Mutations in an antibody against a formate dehydrogenase

The target was a formate dehydrogenase from Gammaproteobacteria, or possibly one domain of it. The site was a mostly helical surface that also took in a short loop.

Target sequence: MKVSESSVEHLVKMANQIVANVPAITPEARIENAAAHMKRFWTPVMTAKLKEHASHGAGELSPEAVRAVGLV

The binder was an antibody Fv, with a heavy and a light variable domain.

Starting design: VH: EVQLQQSGAELVKPGASVKLSCKASGYNSIFQIIHWVKQRPGRGLEWIGRIFLDDGYVKYNEKFKSKATLTVDKPSSTAYMQLSSLTSEDSAVYYCAREVVILGESSYYWGQGTTLTVSS VL: QAVVTQESALTTSPGETVTLTCRSSTGAVTTSNYANWVQEKPDHLFTGLIGGTSNRTPGVPARFSGSLIGNKAALTITGAQTEDEAIYFCALYINDLEVFGGGTKLTVL

Predicted complex (target, then binder):
């Protein structure tokens, strides 16, 4: 079975890595670019899982990643 | 090492269907995408669609939505494209391209192409 | 319907720096268009060079770089070599689709 089904932990790690690595000049642009990245490269099932996780107090997500997830 | 191996050349008659394959091997990261591309002589490249290897989610170019069907067999890491109701306009070289996203970076690896000839 | 436009042909010489561009009919190219560049050599040999605007695919020579310049995506070859003679395609992500340009034939003399 594929990794994305088995672990929201992997989605959290990836979201944090995406925010840390997307090119941007400002924090706001970085958050927007991270959200755009997830919209392009993640399936609807993946984004729904991470949004549900974030709604339960997503302590492992960085503050910028939480904001990016909110825009997905 | 990332590699893509496409199935061999096909010679088919108009009206038939064909199923082309694209086997991905080597590095197997989460969230791999296989793109399919059509090339006819002098006509550049046309994007047919993409399929996500993890869950089989597909996005098609509208032009190809009734012509192509993309599927994946995850255990073998093999993507397939079925082309239906073939005409001479479907004669082309078809490529798969693997997009691998690692640490926010995107890398592309192209297969060798499959030549399809539709001849009456 | 989005159209992606590239120079049809460019000529350079060994050792020179050449820049290929990729323009979108829908507006300025940004990092959200995920420009990617692929090289086609004789016998349909396709090699991915750049993804996500500027990310060099592992194994691609350092002389290839990707960037955004003047509302376009750009592929720059710094110190062109004779083996760089090829056709170069860009593709842009526009409205959830990938759109290829027409390709630039680069001649190195």
């Amino acid at each position: 079975m594929k990794v994305s089904e088995s672990s929201v932990e992997h989605l959290v790690k990836m979201a944090n890595q995406i925010v840390a690595n997307v090119p941007a000049i400002t924090p706001e642009a970085r958050i927007e670019n991270a959200a755009a990245h997830m919209k392009r490269f993640w399936t609807p099932v993946m984004t729904a899982k991470l949004k549900e996780h974030a709604s339960h107090g997503a302590g492992e997500l960085s503050p910028e990643a939480v904001r990016a997830v909110g825009l997905v | 090492e990332v590699q893509l191996q496409q199935s061999g050349a096909e010679l088919v008659k108009p009206g038939a269907s064909v199923k082309l394959s694209c086997k991905a091997s080597g590095y197997n990261s989460i969230f791999q995408i296989i793109h399919w591309v059509k090339q006819r002589p002098g006509r550049g490249l046309e994007w047919i669609g993409r399929i996500f290897l993890d869950d089989g989610y597909v996005k098609y170019n509208e032009k190809f939505k009734s012509k192509a069907t993309l599927t994946v067999d995850k255990p073998s890491s093999t993507a397939y494209m079925q082309l239906s109701s073939l005409t001479s306009e479907d004669s082309a070289v078809y490529y798969c391209a693997r997009e691998v996203v690692i640490l926010g970076e995107s890398s592309y690896y192209w297969g060798q192409g499959t030549t399809l000839t539709v001849s009456s | 319907q989005a159209v992606v436009t590239q120079e049809s042909a460019l000529t350079t010489s060994p050792g020179e720096t050449v820049t290929l561009t990729c323009r979108s009919s829908t507006g300025a190219v940004t990092t959200s268009n995920y420009a990617n560049w692929v090289q086609e050599k004789p016998d349909h040999l396709f090699t991915g060079l750049i993804g996500g605007t500027s990310n060099r695919t592992p194994g691609v020579p350092a002389r290839f770089s990707g960037s955004l310049i003047g509302n376009k995506a750009a592929l720059t070859i710094t110190g062109a070599q004779t083996e760089d003679e090829a056709i170069y395609f860009c593709a842009l992500y526009i409205n959830d689709l990938e759109v290829f340009g027409g390709g630039t034939k680069l001649t190195v003399l």

Numbering runs sequentially along each chain. Binder residues are marked heavy or light, and all others belong to the target. At the start, both chains gathered around Arg40 and Phe41, while heavy CDR-H2 lay against Thr43 and Pro44 and CDR-H1 reached His10, Met14 and Met46.

All structures and binding outcomes here are computational predictions, presumably reasonable guesses but not measured results. Each candidate was made from the working design, the best so far, and compared with it.

Candidate 1. According to the model, alanine in place of light Tyr34 likely weakened binding. This CDR-L1 tyrosine had lain against Arg40 and Phe41 and hydrogen-bonded to the backbone of His37. Alanine has neither the ring nor the hydroxyl for those jobs. The variant could not be placed reliably, so its own contacts were unknown, and the tyrosine stayed.

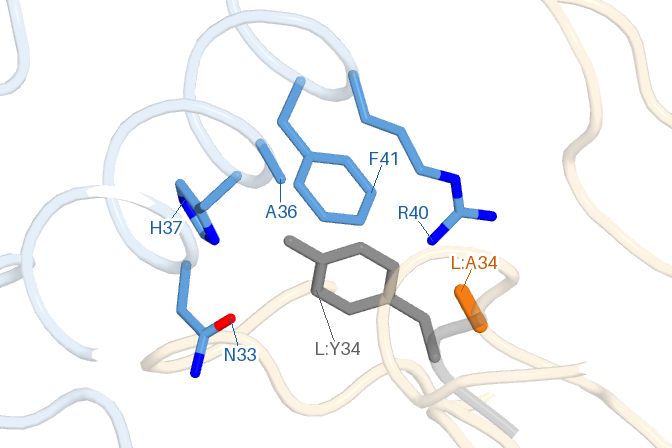
Alanine in place of light Tyr34 near His37, Arg40 and Phe41, with the old side chain gray, the new one orange and target residues blue. The close-ups each come from a single predicted structure, whose polar contacts are dashed; the description keeps to bonds found in a majority of the models.

Candidate 2. The variant with valine in place of light Tyr34 was expected to bind less tightly than the working design. Again no dependable pose emerged. Valine offers more hydrophobic bulk than alanine, but it is still short and has no polar tip. The two results suggested that this position needed tyrosine's reach, its ring or its hydrogen bonding, without telling those apart.

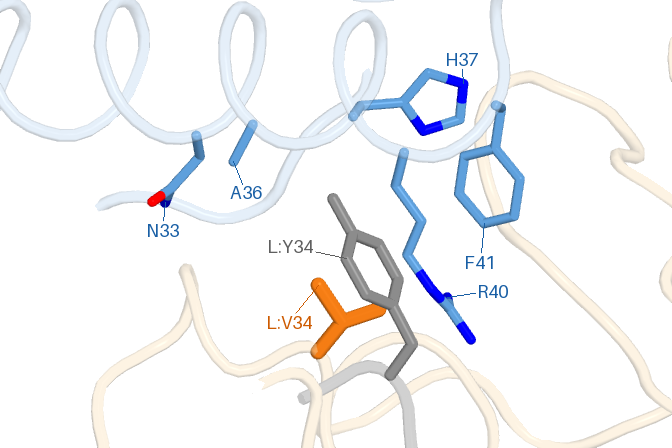
Valine in place of light Tyr34, with His37, Arg40 and Phe41.

Candidate 3. With tyrosine in place of heavy Ile33, the modelled complex held together more tightly. Isoleucine, in CDR-H1, had simply rested on Phe41. Tyrosine kept that contact and added a hydrogen bond to the Phe41 backbone, so one side chain plausibly served both the oily and the polar parts of that residue. Nearby, heavy Phe31 gained contact with Phe41 and heavy Phe52 lost it. This became the working design.

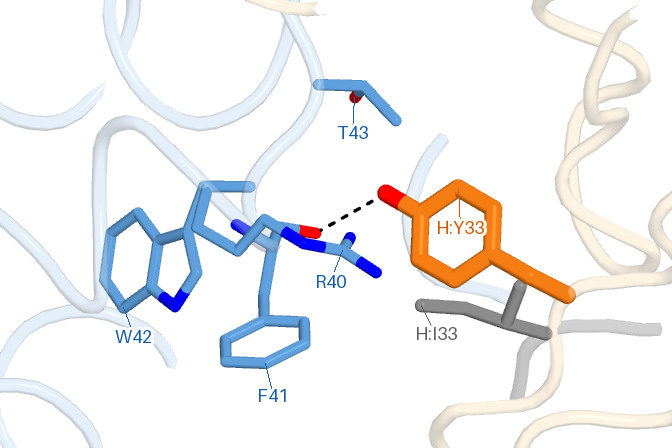
Tyrosine in place of heavy Ile33, beside Arg40, Phe41, Trp42 and Thr43.

Candidate 4. The model indicated that isoleucine in place of heavy Glu99 likely weakened binding greatly. This CDR-H3 glutamate had formed a salt bridge with Arg40, and without it the complex had no trustworthy arrangement. An arginine enclosed in an interface generally needs polar partners to replace the water it loses, which isoleucine cannot supply. Glutamate was retained.

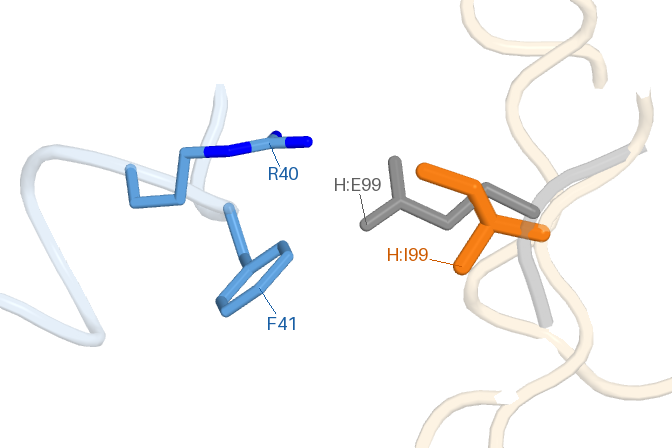
Isoleucine in place of heavy Glu99, laid onto the earlier design's pose near Arg40 and Phe41.

Candidate 5. The variant with leucine in place of heavy Tyr33 was predicted to bind far less tightly. Its position on the target was uncertain. Leucine could not reproduce tyrosine's hydrogen bond to the Phe41 backbone or offer a ring to its side chain. As with the original isoleucine, aliphatic bulk alone seemed a poor substitute, and tyrosine remained.

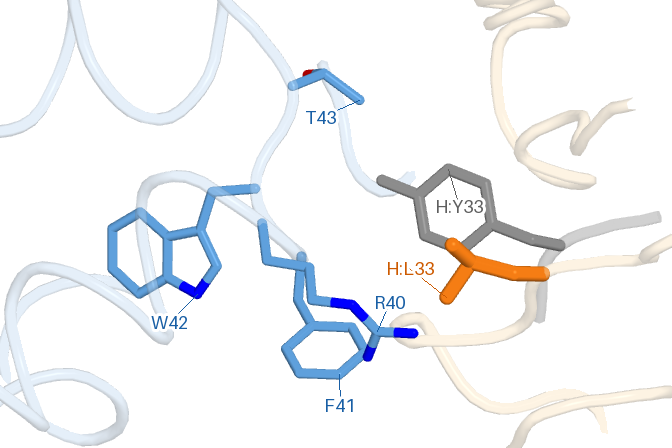
Leucine in place of heavy Tyr33, with Arg40, Phe41, Trp42 and Thr43.

Candidate 6. With isoleucine in place of heavy Phe31, the computed complex was tighter than the working design. Phenylalanine, in CDR-H1, had touched Met14, Phe41, Trp42 and Met46. Isoleucine kept only the methionines, while heavy Ile30 picked up Met14. A smaller hydrophobic side chain may have let the loop settle more comfortably, though the contacts alone did not explain the gain. The mutation was carried forward.

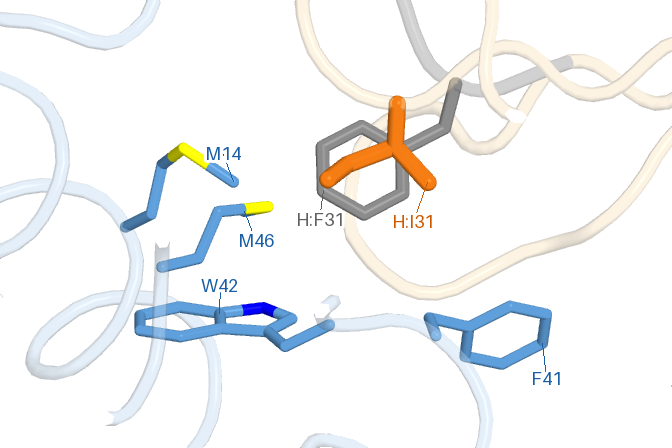
Isoleucine in place of heavy Phe31, among Met14, Phe41, Trp42 and Met46.

Candidate 7. By the model's account, aspartate in place of heavy Tyr57 likely caused a large loss of binding. The CDR-H2 tyrosine had covered Thr43 and Pro44, whereas aspartate reached only Thr43. Aromatic rings stack well against proline, and a short, charged side chain probably could not replace that surface. Heavy Arg50 also ceased to sit near the like-charged Arg40, but any relief was insufficient. Tyrosine stayed.

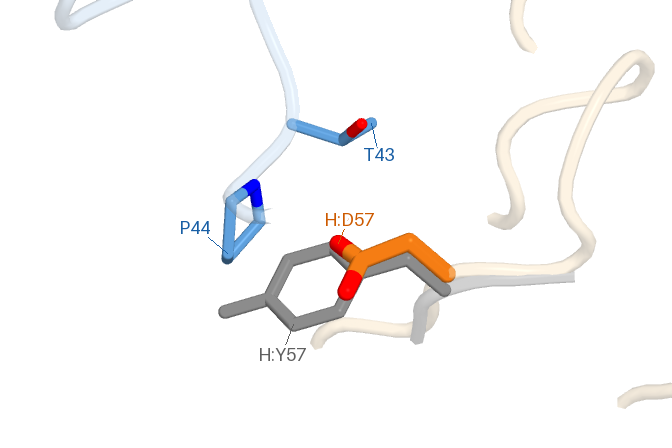
Aspartate in place of heavy Tyr57, next to Thr43 and Pro44.

Candidate 8. The variant with glutamine in place of heavy Ser29 was expected to bind about as well as the working design. Serine, in CDR-H1, had no consistent contact with the target, and the longer glutamine only grazed Val3. Such a glancing touch presumably buried too little surface to matter, and serine was kept.

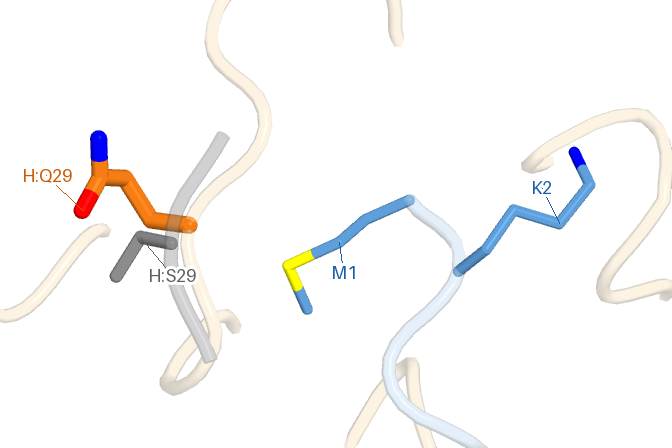
Glutamine in place of heavy Ser29, near Met1 and Lys2.

Candidate 9. With leucine in place of heavy Gly104, the complex was predicted to be tighter. Glycine, in CDR-H3, had scarcely met His37. Leucine nestled against Ile18, Asn21, Val22 and His37, apparently covering a partly hydrophobic patch that glycine had left open. Elsewhere, heavy Arg50 gained a hydrogen bond to the Arg40 backbone and heavy Ile30 let go of Met14. Leucine joined heavy Ile31 and Tyr33 in the working design.

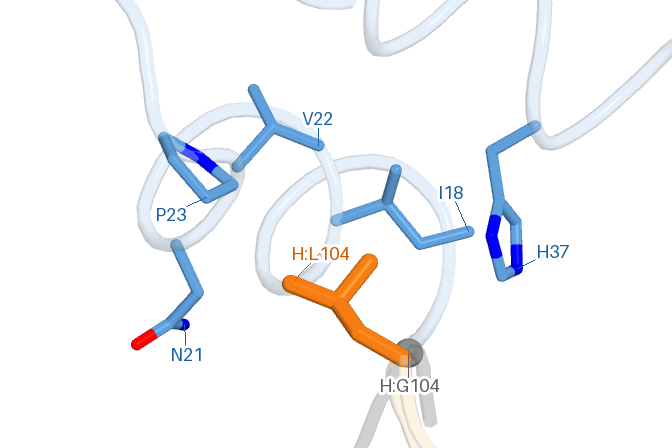
Leucine in place of heavy Gly104, with Ile18, Asn21, Val22 and His37.

Candidate 10. According to the model, threonine in place of heavy Val58 likely made little difference to binding. The two side chains have similar shapes, and neither made lasting contact with the target from this CDR-H2 position. The added hydroxyl therefore had no evident partner across the interface, and valine remained.

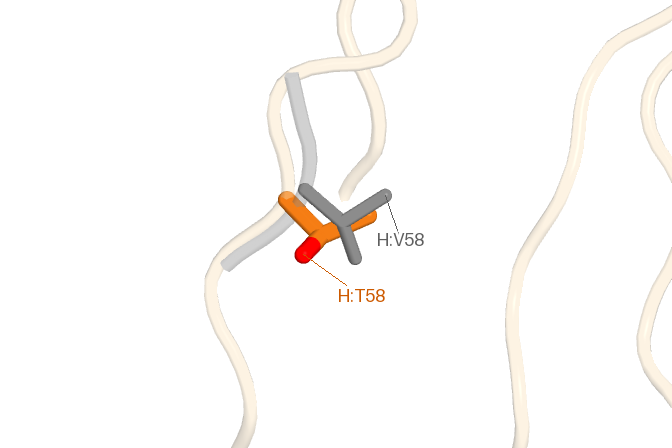
Threonine in place of heavy Val58, with no target residue close enough to be drawn.

Candidate 11. The variant with leucine in place of heavy Asp55 was expected to bind less tightly. This CDR-H2 aspartate had both touched Thr43 and hydrogen-bonded to it, and leucine preserved only the touch. Its neighbours shifted too: heavy Phe52 traded Met46 for Val3, and heavy Asp54 met Lys2 and hydrogen-bonded to the Val3 backbone. These additions apparently did not make up for losing a polar partner for Thr43, so aspartate stayed.

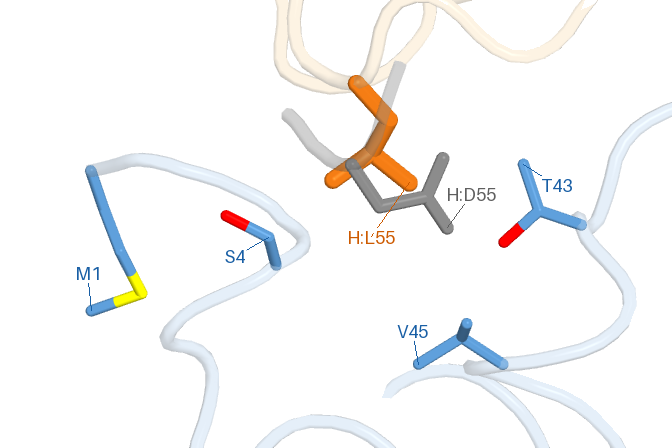
Leucine in place of heavy Asp55, near Met1, Ser4, Thr43 and Val45.

Candidate 12. With threonine in place of heavy Asn28, the modelled complex was about as tight as the working design. Neither residue engaged the target consistently from this part of CDR-H1. Exchanging one small polar side chain for another probably left the interface undisturbed, and the mutation was not adopted.

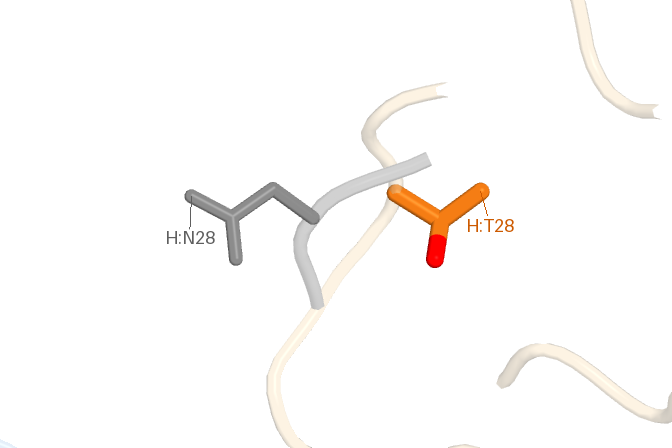
Threonine in place of heavy Asn28, with no target residue near enough to show.

Candidate 13. The model indicated that histidine in place of heavy Phe52 likely left binding about the same. Phenylalanine, in CDR-H2, had lain against Thr43 and Met46. The smaller, more polar ring kept Thr43 but lost Met46, while heavy Ile31 gained Phe41. Either the changes offset each other or this Met46 contact mattered little. Phenylalanine was retained.

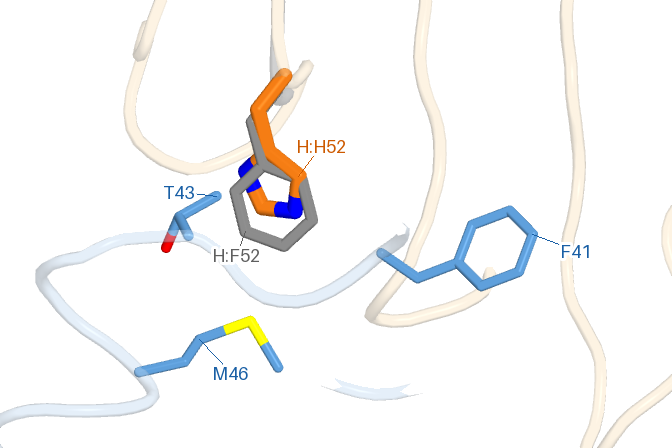
Histidine in place of heavy Phe52, beside Phe41, Thr43 and Met46.

Candidate 14. The variant with threonine in place of heavy Ile30 was predicted to bind roughly as well as the working design. Isoleucine, in CDR-H1, had rested on His10, whereas threonine merely brushed Val3. Heavy Asp54 meanwhile met Lys2 and hydrogen-bonded to the backbones of Val3 and Ser4. The His10 contact thus seemed dispensable, or at least replaceable, but with nothing gained isoleucine stayed.

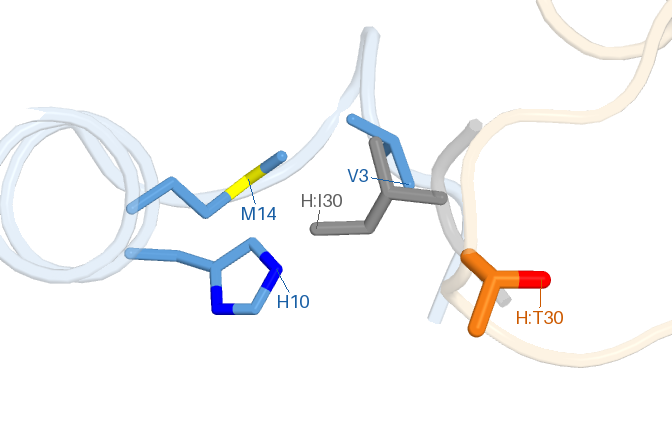
Threonine in place of heavy Ile30, with Val3, His10 and Met14.

Candidate 15. With methionine in place of heavy Ile31, the computed complex was about equally tight. Methionine kept isoleucine's contacts with Met14 and Met46 and added Phe41, and light Tyr34 recovered its hydrogen bond to the His37 backbone. Alongside the earlier phenylalanine, this suggested that a nonaromatic hydrophobic side chain suited the spot and that reaching Phe41 from here added little. The working design kept isoleucine.

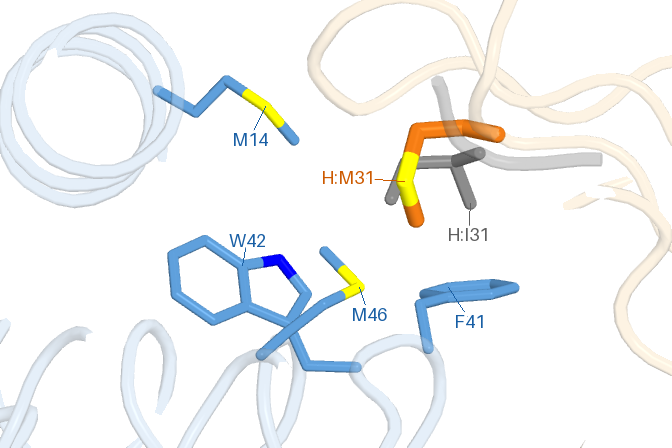
Methionine in place of heavy Ile31, among Met14, Phe41, Trp42 and Met46.

Candidate 16. By the model's account, arginine in place of heavy Tyr33 likely weakened binding sharply. Arginine still lay against Phe41, but its hydrogen bond went to the backbone of Arg40 rather than Phe41, and heavy Arg50 lost its own bond to that backbone. The new positive charge also sat close to Arg40, so repulsion was a plausible cost. Tyrosine stayed, having now outperformed isoleucine, leucine and arginine.

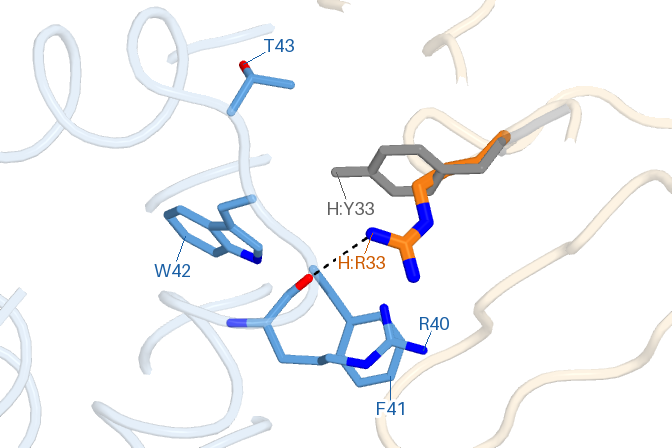
Arginine in place of heavy Tyr33, near Arg40, Phe41, Trp42 and Thr43.

Candidate 17. The variant with glutamine in place of heavy Tyr57 was expected to bind less tightly. Glutamine held on to Thr43 but exchanged Pro44 for Val45. Heavy Lys74, in the framework, formed a salt bridge with Glu5, and heavy Ser106 met Phe41, yet these did not compensate. The predicted loss was milder than with aspartate, perhaps because glutamine is longer and uncharged. Tyrosine was kept.

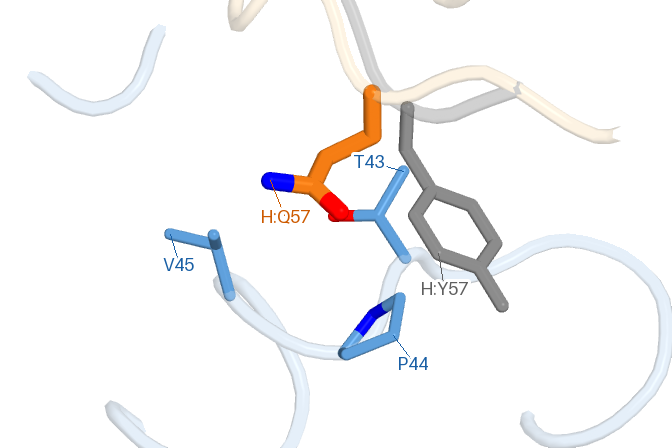
Glutamine in place of heavy Tyr57, with Thr43, Pro44 and Val45.

Candidate 18. With arginine in place of heavy Tyr57, the modelled complex was far weaker. Arginine touched Pro44 but not Thr43. Heavy Ile31 lost both methionines and heavy Arg50 its bond to the Arg40 backbone, while heavy Ile30, Phe52 and Asp54 made new contacts around Val3 and Ser4. None of the replacements at this position covered Thr43 and Pro44 together, which may be why tyrosine did best and remained.

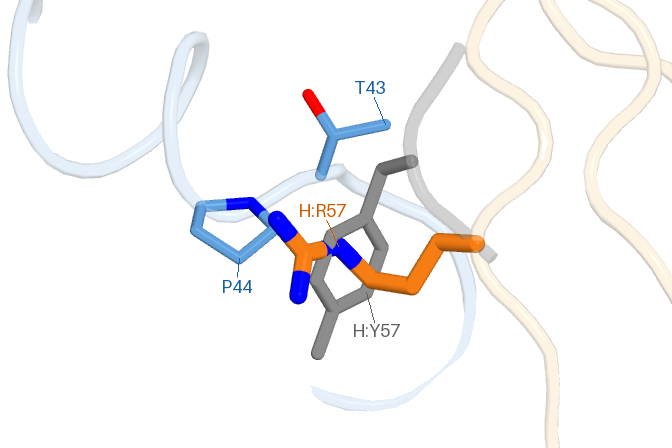
Arginine in place of heavy Tyr57, next to Thr43 and Pro44.

The best design overall was candidate 9, which carried tyrosine in place of heavy Ile33, isoleucine in place of heavy Phe31 and leucine in place of heavy Gly104. It was predicted to bind far better than the starting design, although the model was only moderately sure of its interface.

Final design: VH: EVQLQQSGAELVKPGASVKLSCKASGYNSIIQYIHWVKQRPGRGLEWIGRIFLDDGYVKYNEKFKSKATLTVDKPSSTAYMQLSSLTSEDSAVYYCAREVVILLESSYYWGQGTTLTVSS VL: QAVVTQESALTTSPGETVTLTCRSSTGAVTTSNYANWVQEKPDHLFTGLIGGTSNRTPGVPARFSGSLIGNKAALTITGAQTEDEAIYFCALYINDLEVFGGGTKLTVL

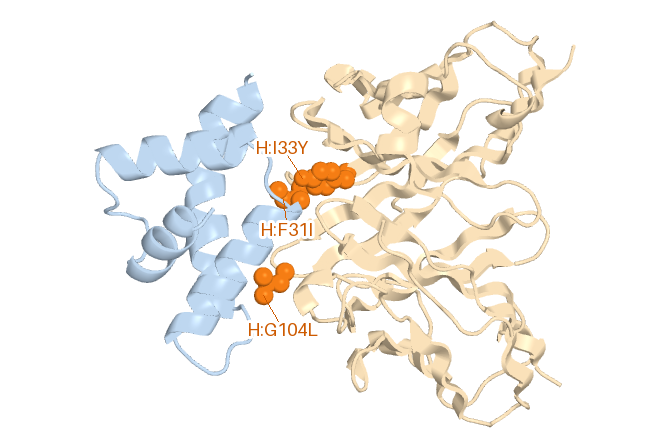
The whole final complex, with the target pale blue, the binder pale orange and the side chains that differ from the start as orange spheres.

The predictions favored a binder built around Arg40 and Phe41. Arg40 was best served with glutamate kept at heavy 99; light Glu98 also formed a salt bridge with it, but was never varied. Tyrosine was preferred at light 34, against both Arg40 and Phe41, and at heavy 33, where it met the side chain and backbone of Phe41. Along Thr43 and Pro44, the model favored tyrosine at heavy 57 and a hydrogen-bonding aspartate at heavy 55. It also favored isoleucine or methionine at heavy 31, against Met14 and Met46, and leucine at heavy 104, over Ile18, Asn21, Val22 and His37.

The changes tried at heavy 28, 29, 30, 52 and 58 made little predicted difference. The predictions argued against shortening the tyrosines to aliphatic residues, replacing heavy Glu99 or Asp55 with a hydrophobic one, adding positive charge beside Arg40 at heavy 33, and trading the ring at heavy 57 for a polar or, especially, a charged side chain.